# Fitting an antibody to a helix-turn-helix regulator

The surface this antibody Fv covers joins a stretch rich in charged side chains to a hydrophobic patch, where neighboring helices meet. It belongs to the target, a helix-turn-helix transcriptional regulator from Macrococcus. All structures and binding effects here are computed estimates, and none has been checked by experiment.

Target sequence: MDLIKPPNLKLKQYMIEHDIKQKELAKVLGITQSLFSQKINENRSTFSLEEVRLLCAYLGLNMHEYFFEENVPKLGLKIKED

Starting antibody: VH: QVQLQESGAEVMKPGASVKISCKATGYTSNKGFIEWVKQRPGHGLEWIGEIVMLFFRTYYNEKFKGKATFTADTSSNTAYMQLSSLTSEDSAVYYCARMFTTGGYWGQGTTLTVSS VL: DIELTQSPATLSVTPGDSVSLSCRASQSIEDDLHWYQQKSHESPRLLIKYASRLESGIPSRFSGSGSGTDFTLSINSVETEDFGMYFCQQADDLPDTFGGGTKLEIK

Predicted complex (target, then binder):
Amino acid sequence: MDLIKPPNLKLKQYMIEHDIKQKELAKVLGITQSLFSQKINENRSTFSLEEVRLLCAYLGLNMHEYFFEENVPKLGLKIKED
Amino acid sequence: QVQLQESGAEVMKPGASVKISCKATGYTSNKGFIEWVKQRPGHGLEWIGEIVMLFFRTYYNEKFKGKATFTADTSSNTAYMQLSSLTSEDSAVYYCARMFTTGGYWGQGTTLTVSS
Amino acid sequence: DIELTQSPATLSVTPGDSVSLSCRASQSIEDDLHWYQQKSHESPRLLIKYASRLESGIPSRFSGSGSGTDFTLSINSVETEDFGMYFCQQADDLPDTFGGGTKLEIK
Repeated sequence: MDLIKPPNLKLKQYMIEHDIKQKELAKVLGITQSLFSQKINENRSTFSLEEVRLLCAYLGLNMHEYFFEENVPKLGLKIKED
Repeated sequence: QVQLQESGAEVMKPGASVKISCKATGYTSNKGFIEWVKQRPGHGLEWIGEIVMLFFRTYYNEKFKGKATFTADTSSNTAYMQLSSLTSEDSAVYYCARMFTTGGYWGQGTTLTVSS
Repeated sequence: DIELTQSPATLSVTPGDSVSLSCRASQSIEDDLHWYQQKSHESPRLLIKYASRLESGIPSRFSGSGSGTDFTLSINSVETEDFGMYFCQQADDLPDTFGGGTKLEIK
């Protein structure tokens, strides 16, 4: 059984550390909070490149570090790539 | 830190339009929302709506749709609210703010008086 | 719209007293309740965000508690600079709404 790495973990941690709610970021993207939740959890939806650019511009984040940096899973966890 | 400077007081005739400005300065002046709040003398606070400065995305309280219009100029970090078809009920102090999510900064308020 | 009901409308106290201000929401807003102070002829000032988180630069005699529908702002040992209006605000559901305010005045 393959374990799926939690999606957008760096972004989620940043939001917790800075008191940033999904409602706020959903407004930034012009989408509902429900759709934002689906995208950040990659539940049948993902952020588009434009949405990634908007989030990084709004939050002042390095796009590569938060959305494109890959880490090998520790302790045998797999990254979902297909 | 963020500072919000509003345009000066206005005296207007019924039926006119007015545009109130809110200039943001400081290290993170282009981040967050600019929110607009109405306060009539002796009344509480009413949320008019908000604009995401960087992307010009707007959200309005339904009560103020058709009355208020938000715009922004990112080159000057200035948000604008236009109030149209003024009536005496529009006489109030209007604040721009970055409320609780980005440090709780408020402009000094713009007093609007609409009189015939 | 979510209605916020503040009570009492007015509190008359002597400096040094401790007070509690109530804000009740018409439906659950979890912790999305924020407290502001407004002195005469001044802009509102954020005191507490998310029900209980003290804003930077606000004296520790201010505190907030509650979740869901019932929220309290407490001032331990009121100082003369604390007199003025206090408003609660919810941002859980649009439009954002404010309570009617509580006036804290000298007895």

Numbering runs sequentially along each chain, without an antibody numbering scheme.

At the start, heavy-chain Phe55 rests on target Val28, Leu54, Ala57 and Tyr58, while heavy-chain Phe33, Glu50 and Tyr59 gather around target Lys27. The light chain meets target Asp19, Lys21 and Lys23. Each trial is compared with the template, the best design so far, and replacements carry forward only when they improve on it.

## Heavy-chain R57K

Q: If R57K were made in CDR-H2, would binding suffer?

A: Yes, predicted binding suffers. Heavy-chain Arg57 hydrogen-bonds to the backbone of target Val28 and lies against Gly30, whereas the lysine variant cannot be placed reliably. Lysine keeps the charge, so arginine's reach and broad hydrogen-bonding group probably matter.

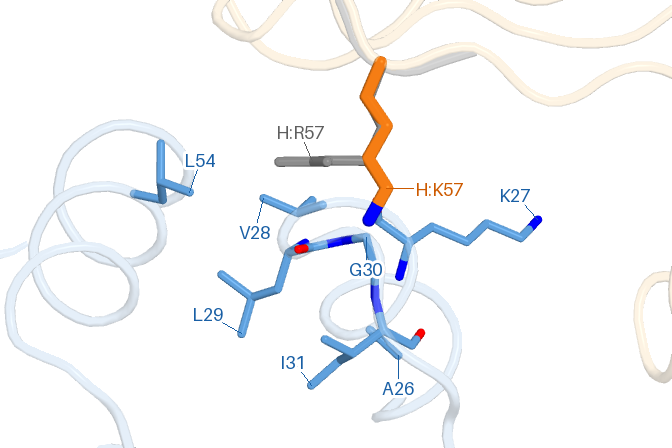
Heavy-chain R57K near target Val28 and Gly30, with the old side chain gray, the new one orange and target residues blue. Dashes in these pictures mark polar contacts in a single prediction; a bond that most other predictions lack is treated as absent in the text.

## Heavy-chain G32I and L54I

Q: What is the verdict on G32I in CDR-H1 with L54I in CDR-H2: tighter, looser or the same?

A: Much looser, by prediction. Heavy-chain Gly32 grazes target Tyr58, and heavy-chain Leu54 touches target Ala57. With the isoleucines, no dependable pose emerges. Branching near the backbone may crowd either spot, but the effects cannot be separated.

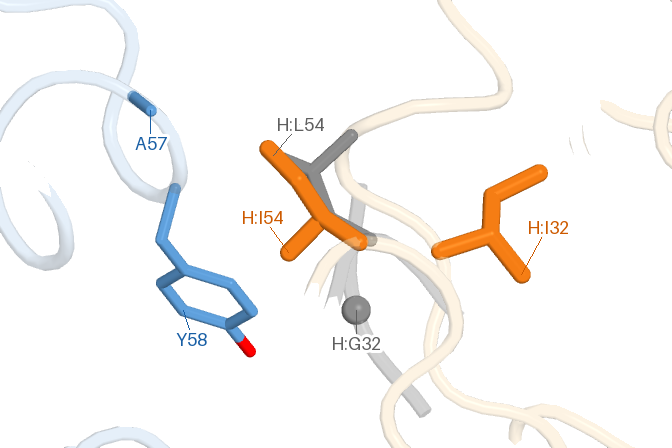
Heavy-chain G32I and L54I beside target Ala57 and Tyr58.

## Heavy-chain T102K

Q: What would you expect from T102K in CDR-H3?

A: Expect roughly unchanged binding. Neither threonine nor lysine keeps a steady hold on the target, so the added charge apparently finds no partner.

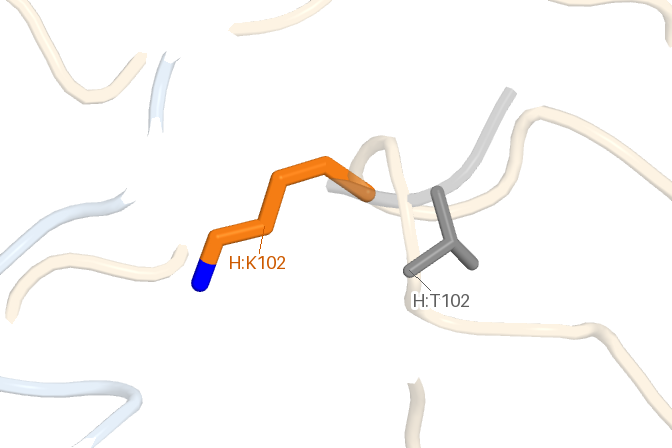
Heavy-chain T102K, with no target residue near enough to draw.

## Heavy-chain R57F and light-chain A91T

Q: Would binding suffer with R57F plus A91T in CDR-L3?

A: Yes, it is predicted to weaken, and the pose becomes uncertain. Light-chain Ala91 only brushes target Lys23, while heavy-chain Arg57 donates a hydrogen bond that phenylalanine cannot. That makes R57F the likelier cause, though this pair cannot prove it.

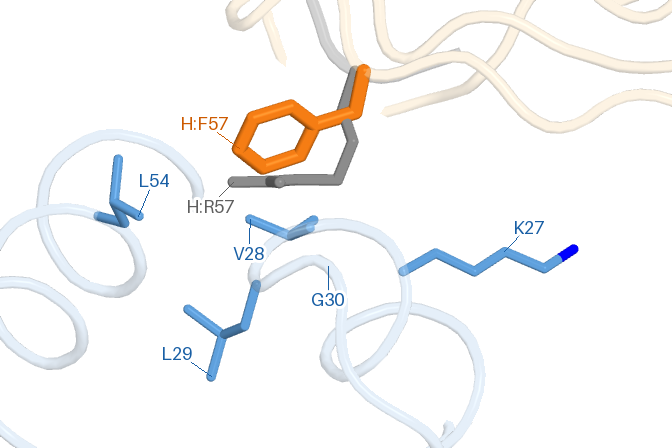
Heavy-chain R57F near target Val28, Leu29 and Gly30.

## Heavy-chain Y59Q and light-chain D92N

Q: Do Y59Q in CDR-H2 and D92N in CDR-L3 make binding tighter, looser or the same?

A: Looser, in the model, with no trustworthy pose. Heavy-chain Tyr59 lies along target Lys27 and hydrogen-bonds to its backbone, and light-chain Asp92 forms a salt bridge with target Lys23. The amides give up a ring and a charge, and either loss could be responsible.

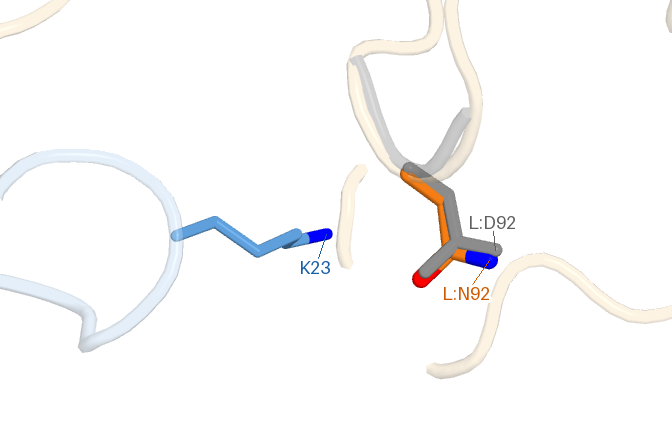
Light-chain D92N beside target Lys23.

## Light-chain A91T and D92F

Q: What should we expect from A91T together with D92F?

A: Expect about the same binding. The salt bridge to target Lys23 disappears, but both new residues hydrogen-bond to that lysine through their backbones. Heavy-chain Phe33 also gains contact with target Tyr58. These gains may offset the loss, or the bridge may be worth little.

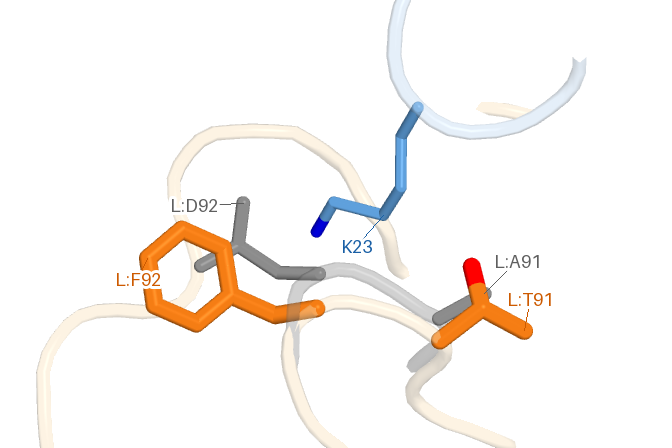
Light-chain A91T and D92F around target Lys23.

## Heavy-chain V52Q

Q: If V52Q were made in CDR-H2, would binding suffer?

A: Yes, severely, according to the prediction. Heavy-chain Val52 lightly touches target Lys27, Val28 and Tyr58, and the glutamine variant finds no reliable placement. A polar amide probably sits poorly in this largely hydrophobic space.

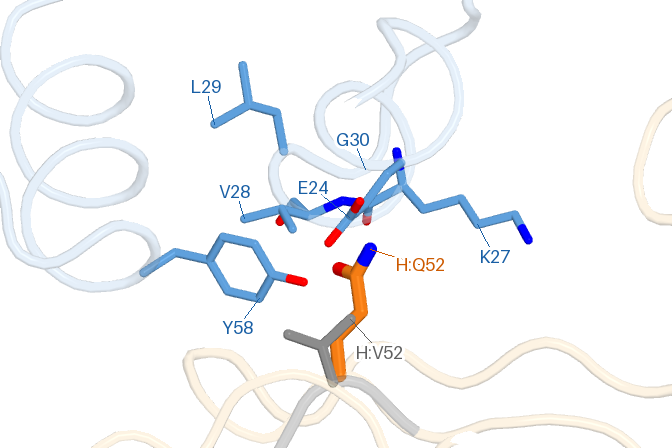
Heavy-chain V52Q among target Lys27, Val28 and Tyr58.

## Light-chain Y50R

Q: What is the verdict on Y50R in CDR-L2?

A: Predicted binding stays about the same. Light-chain Tyr50 leans on target Lys21. Arginine keeps that contact and adds a salt bridge to target Asp19, but brings its positive charge close to Lys21. Attraction and repulsion may roughly cancel.

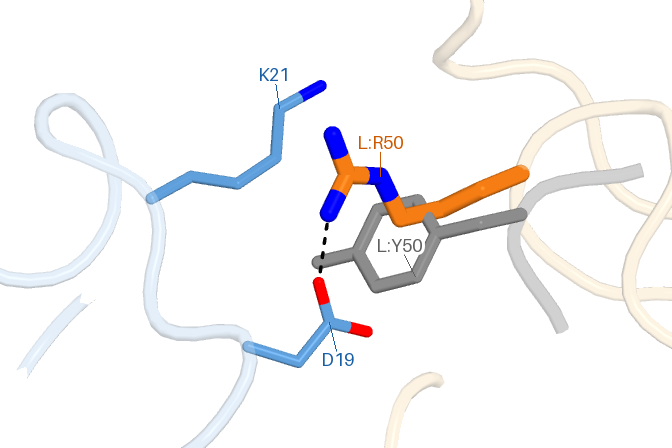
Light-chain Y50R beside target Asp19 and Lys21.

## Heavy-chain R57F

Q: What would you expect from R57F alone?

A: Expect much weaker binding, with no dependable pose. This isolates one half of the earlier pair, though the contacts do not explain why it fares worse alone. Neither lysine nor phenylalanine substitutes for arginine, suggesting that its particular fit to the backbone of target Val28 counts.

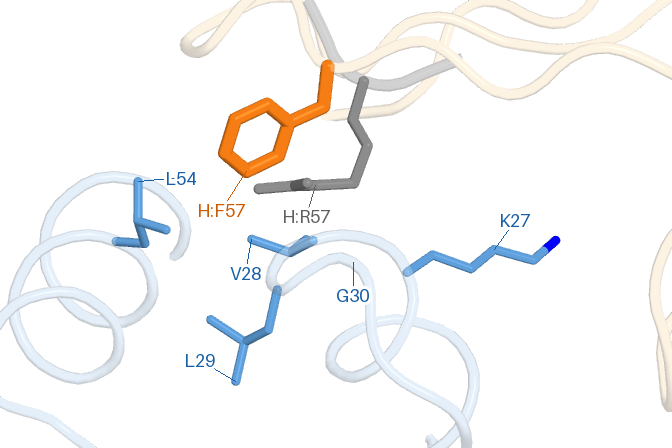
Heavy-chain R57F near target Lys27, Val28 and Gly30.

## Heavy-chain K31R

Q: Would binding suffer if K31R were made in CDR-H1?

A: No, predicted binding improves greatly, and this becomes the template. Heavy-chain Lys31 only skims target Tyr58, Leu59 and Gly60. Arginine hydrogen-bonds to the backbones of target His18 and Asp19, forms a salt bridge with Glu24, and lies against Ile20 and Tyr58.

The surrounding loop engages too: heavy-chain Asn30 hydrogen-bonds to the backbone of target Ala57, and the backbones of heavy-chain Arg31 and Gly32 bond to target Tyr58. Arginine's flat guanidinium group can serve several acceptors at once, which plausibly anchors the loop.

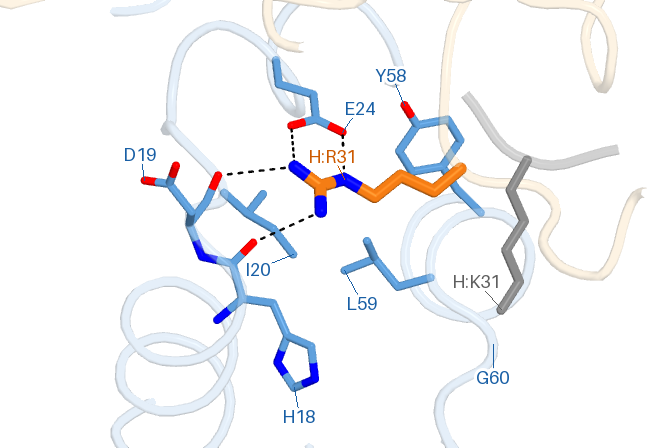
Heavy-chain K31R among target His18, Asp19, Ile20, Glu24 and Tyr58.

## Light-chain L94K

Q: Is binding tighter, looser or the same with L94K in CDR-L3?

A: Far looser, by prediction. Light-chain Leu94 rests against target Lys27, while lysine hardly reaches it. Besides losing that contact, the replacement puts positive charge near a target lysine, where repulsion is likely.

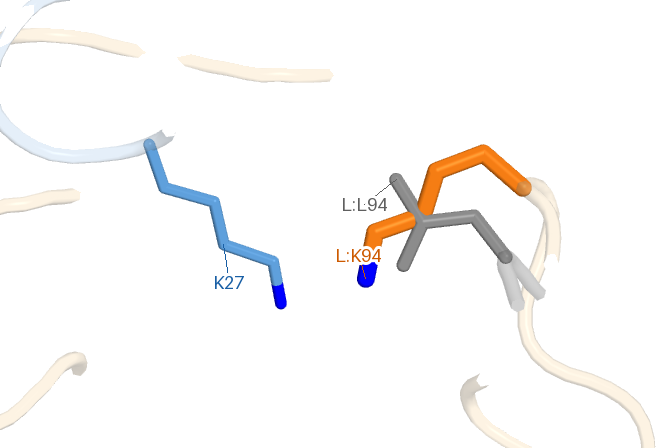
Light-chain L94K beside target Lys27.

## Heavy-chain V52L

Q: What should we expect from V52L?

A: Expect stronger binding, and V52L joins the template. Heavy-chain Val52 now contacts target Tyr58, but leucine reaches Val28 as well. Heavy-chain Leu54 gains contact with Tyr58 as heavy-chain Phe33 loses it, and light-chain Leu94 leaves target Lys27. Unlike glutamine, leucine adds length without polarity, probably filling the space better.

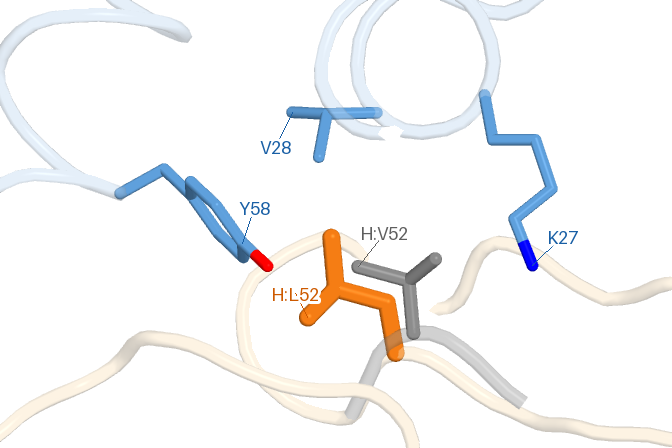
Heavy-chain V52L near target Val28 and Tyr58.

## Heavy-chain F55D

Q: If F55D were made in CDR-H2, would binding suffer?

A: Yes, the predicted loss is large. Heavy-chain Phe55 covers target Val28, Leu54 and Ala57, whereas aspartate makes no lasting contact. Heavy-chain Asn30 also lets go of target Ala57 and Tyr58, and heavy-chain Arg31 loses its bond to target His18. A small, charged side chain seems ill suited to this greasy patch.

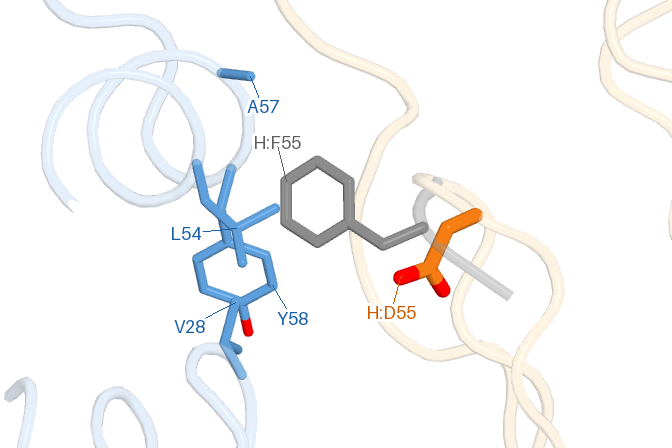
Heavy-chain F55D facing target Val28, Leu54, Ala57 and Tyr58.

## Light-chain D92K

Q: What is the verdict on D92K?

A: About the same, in the model. Light-chain Asp92 holds target Lys23 by a salt bridge and a backbone hydrogen bond, while lysine only grazes it. Even reversing the charge costs little, suggesting that this exposed pairing is dispensable.

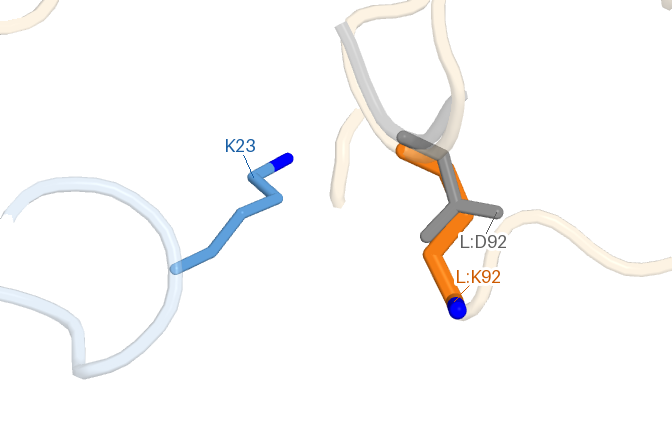
Light-chain D92K beside target Lys23.

## Light-chain D93S and L94D

Q: What would you expect from D93S with L94D in CDR-L3?

A: Expect stronger binding, and both enter the template. Neither old residue has a steady contact at this stage. Now light-chain Asp94 forms salt bridges with target Lys23 and Lys27, while light-chain Ser93 brushes Lys23. Elsewhere, light-chain Tyr50 and Arg53 settle against target Asp19, and heavy-chain Leu54 and Phe55 leave target Ala57. Together with L94K, this suggests that position 94 favors negative charge, although the serine's share is not isolated.

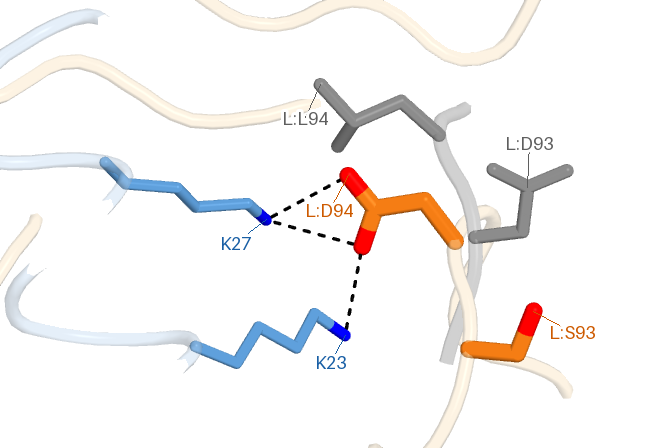
Light-chain D93S and L94D near target Lys23 and Lys27.

## Heavy-chain G32D

Q: Would binding suffer with G32D?

A: Yes, it is predicted to weaken. Heavy-chain Gly32 hydrogen-bonds through its backbone to target Tyr58, which aspartate merely grazes. Neighbors gain some packing, but heavy-chain Arg57 loses a bond to the backbone of target Leu29. The close approach may leave little room for a side chain, consistent with the earlier pair containing G32I.

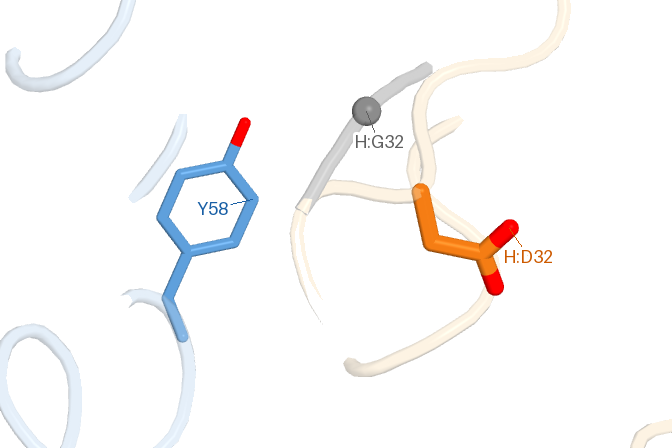
Heavy-chain G32D beside target Tyr58.

## Heavy-chain L52G and light-chain K49L

Q: Do L52G and the framework replacement K49L leave binding tighter, looser or the same?

A: Much looser, by prediction, and no reliable pose remains. Glycine removes the side chain that meets target Val28 and Tyr58, while light-chain Lys49 only skims target Asp19. The emptied hydrophobic space is the likelier cause, but neither replacement is tried alone.

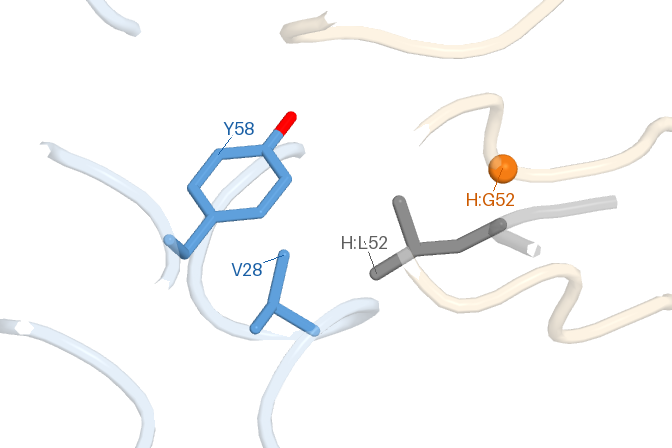
Heavy-chain L52G near target Val28 and Tyr58.

## Light-chain D92K with Asp94 present

Q: What should we expect from D92K on the current template?

A: Expect roughly unchanged binding. Aspartate and lysine alike make only glancing contact with target Lys23. That lysine now pairs with light-chain Asp94, which may leave position 92 little to do.

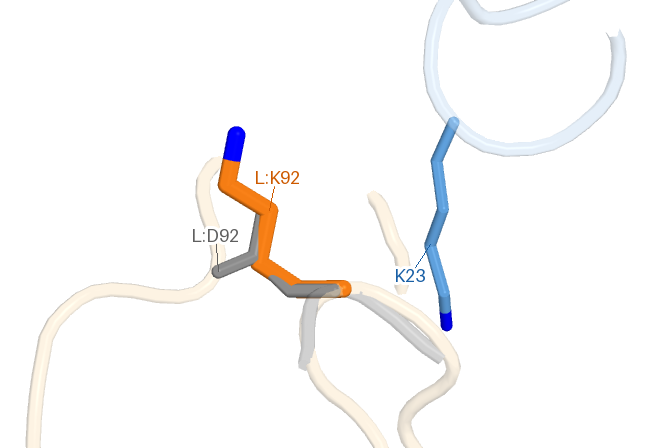
Light-chain D92K next to target Lys23.

## The resulting design

The best design carries heavy-chain K31R and V52L with light-chain D93S and L94D. It is predicted to bind far better than the start, with a confidently modeled interface.

Final antibody: VH: QVQLQESGAEVMKPGASVKISCKATGYTSNRGFIEWVKQRPGHGLEWIGEILMLFFRTYYNEKFKGKATFTADTSSNTAYMQLSSLTSEDSAVYYCARMFTTGGYWGQGTTLTVSS VL: DIELTQSPATLSVTPGDSVSLSCRASQSIEDDLHWYQQKSHESPRLLIKYASRLESGIPSRFSGSGSGTDFTLSINSVETEDFGMYFCQQADSDPDTFGGGTKLEIK

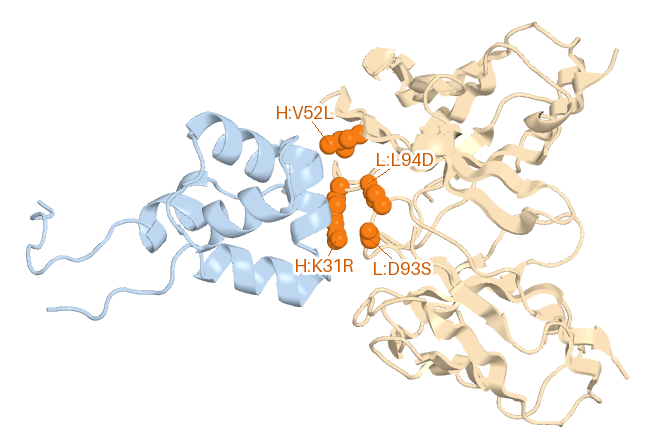
The whole final complex, with the target pale blue, the antibody pale orange and side chains that differ from the start as orange spheres.

## What this target wants

The predictions favor arginine at heavy-chain 31, reaching target Glu24 and the backbones of His18 and Asp19, and at heavy-chain 57, bonding to the backbones of target Val28 and Leu29. Lysine does worse at both.

Over target Val28, Leu54 and Tyr58, they favor hydrophobic bulk, with leucine at heavy-chain 52 and phenylalanine at 55. Glycine at heavy-chain 32 appears to let the loop approach closely.

Around target Lys23 and Lys27, they favor aspartate at light-chain 94, tested alongside Ser93. Heavy-chain Phe33, Glu50 and Tyr59 also hold Lys27, though their individual worth is untested. Light-chain 50 and 92 and heavy-chain 102 tolerate change without predicted gain.

The predictions argue against polar or charged side chains on the hydrophobic patch, added bulk at heavy-chain 32, and positive charge at light-chain 94.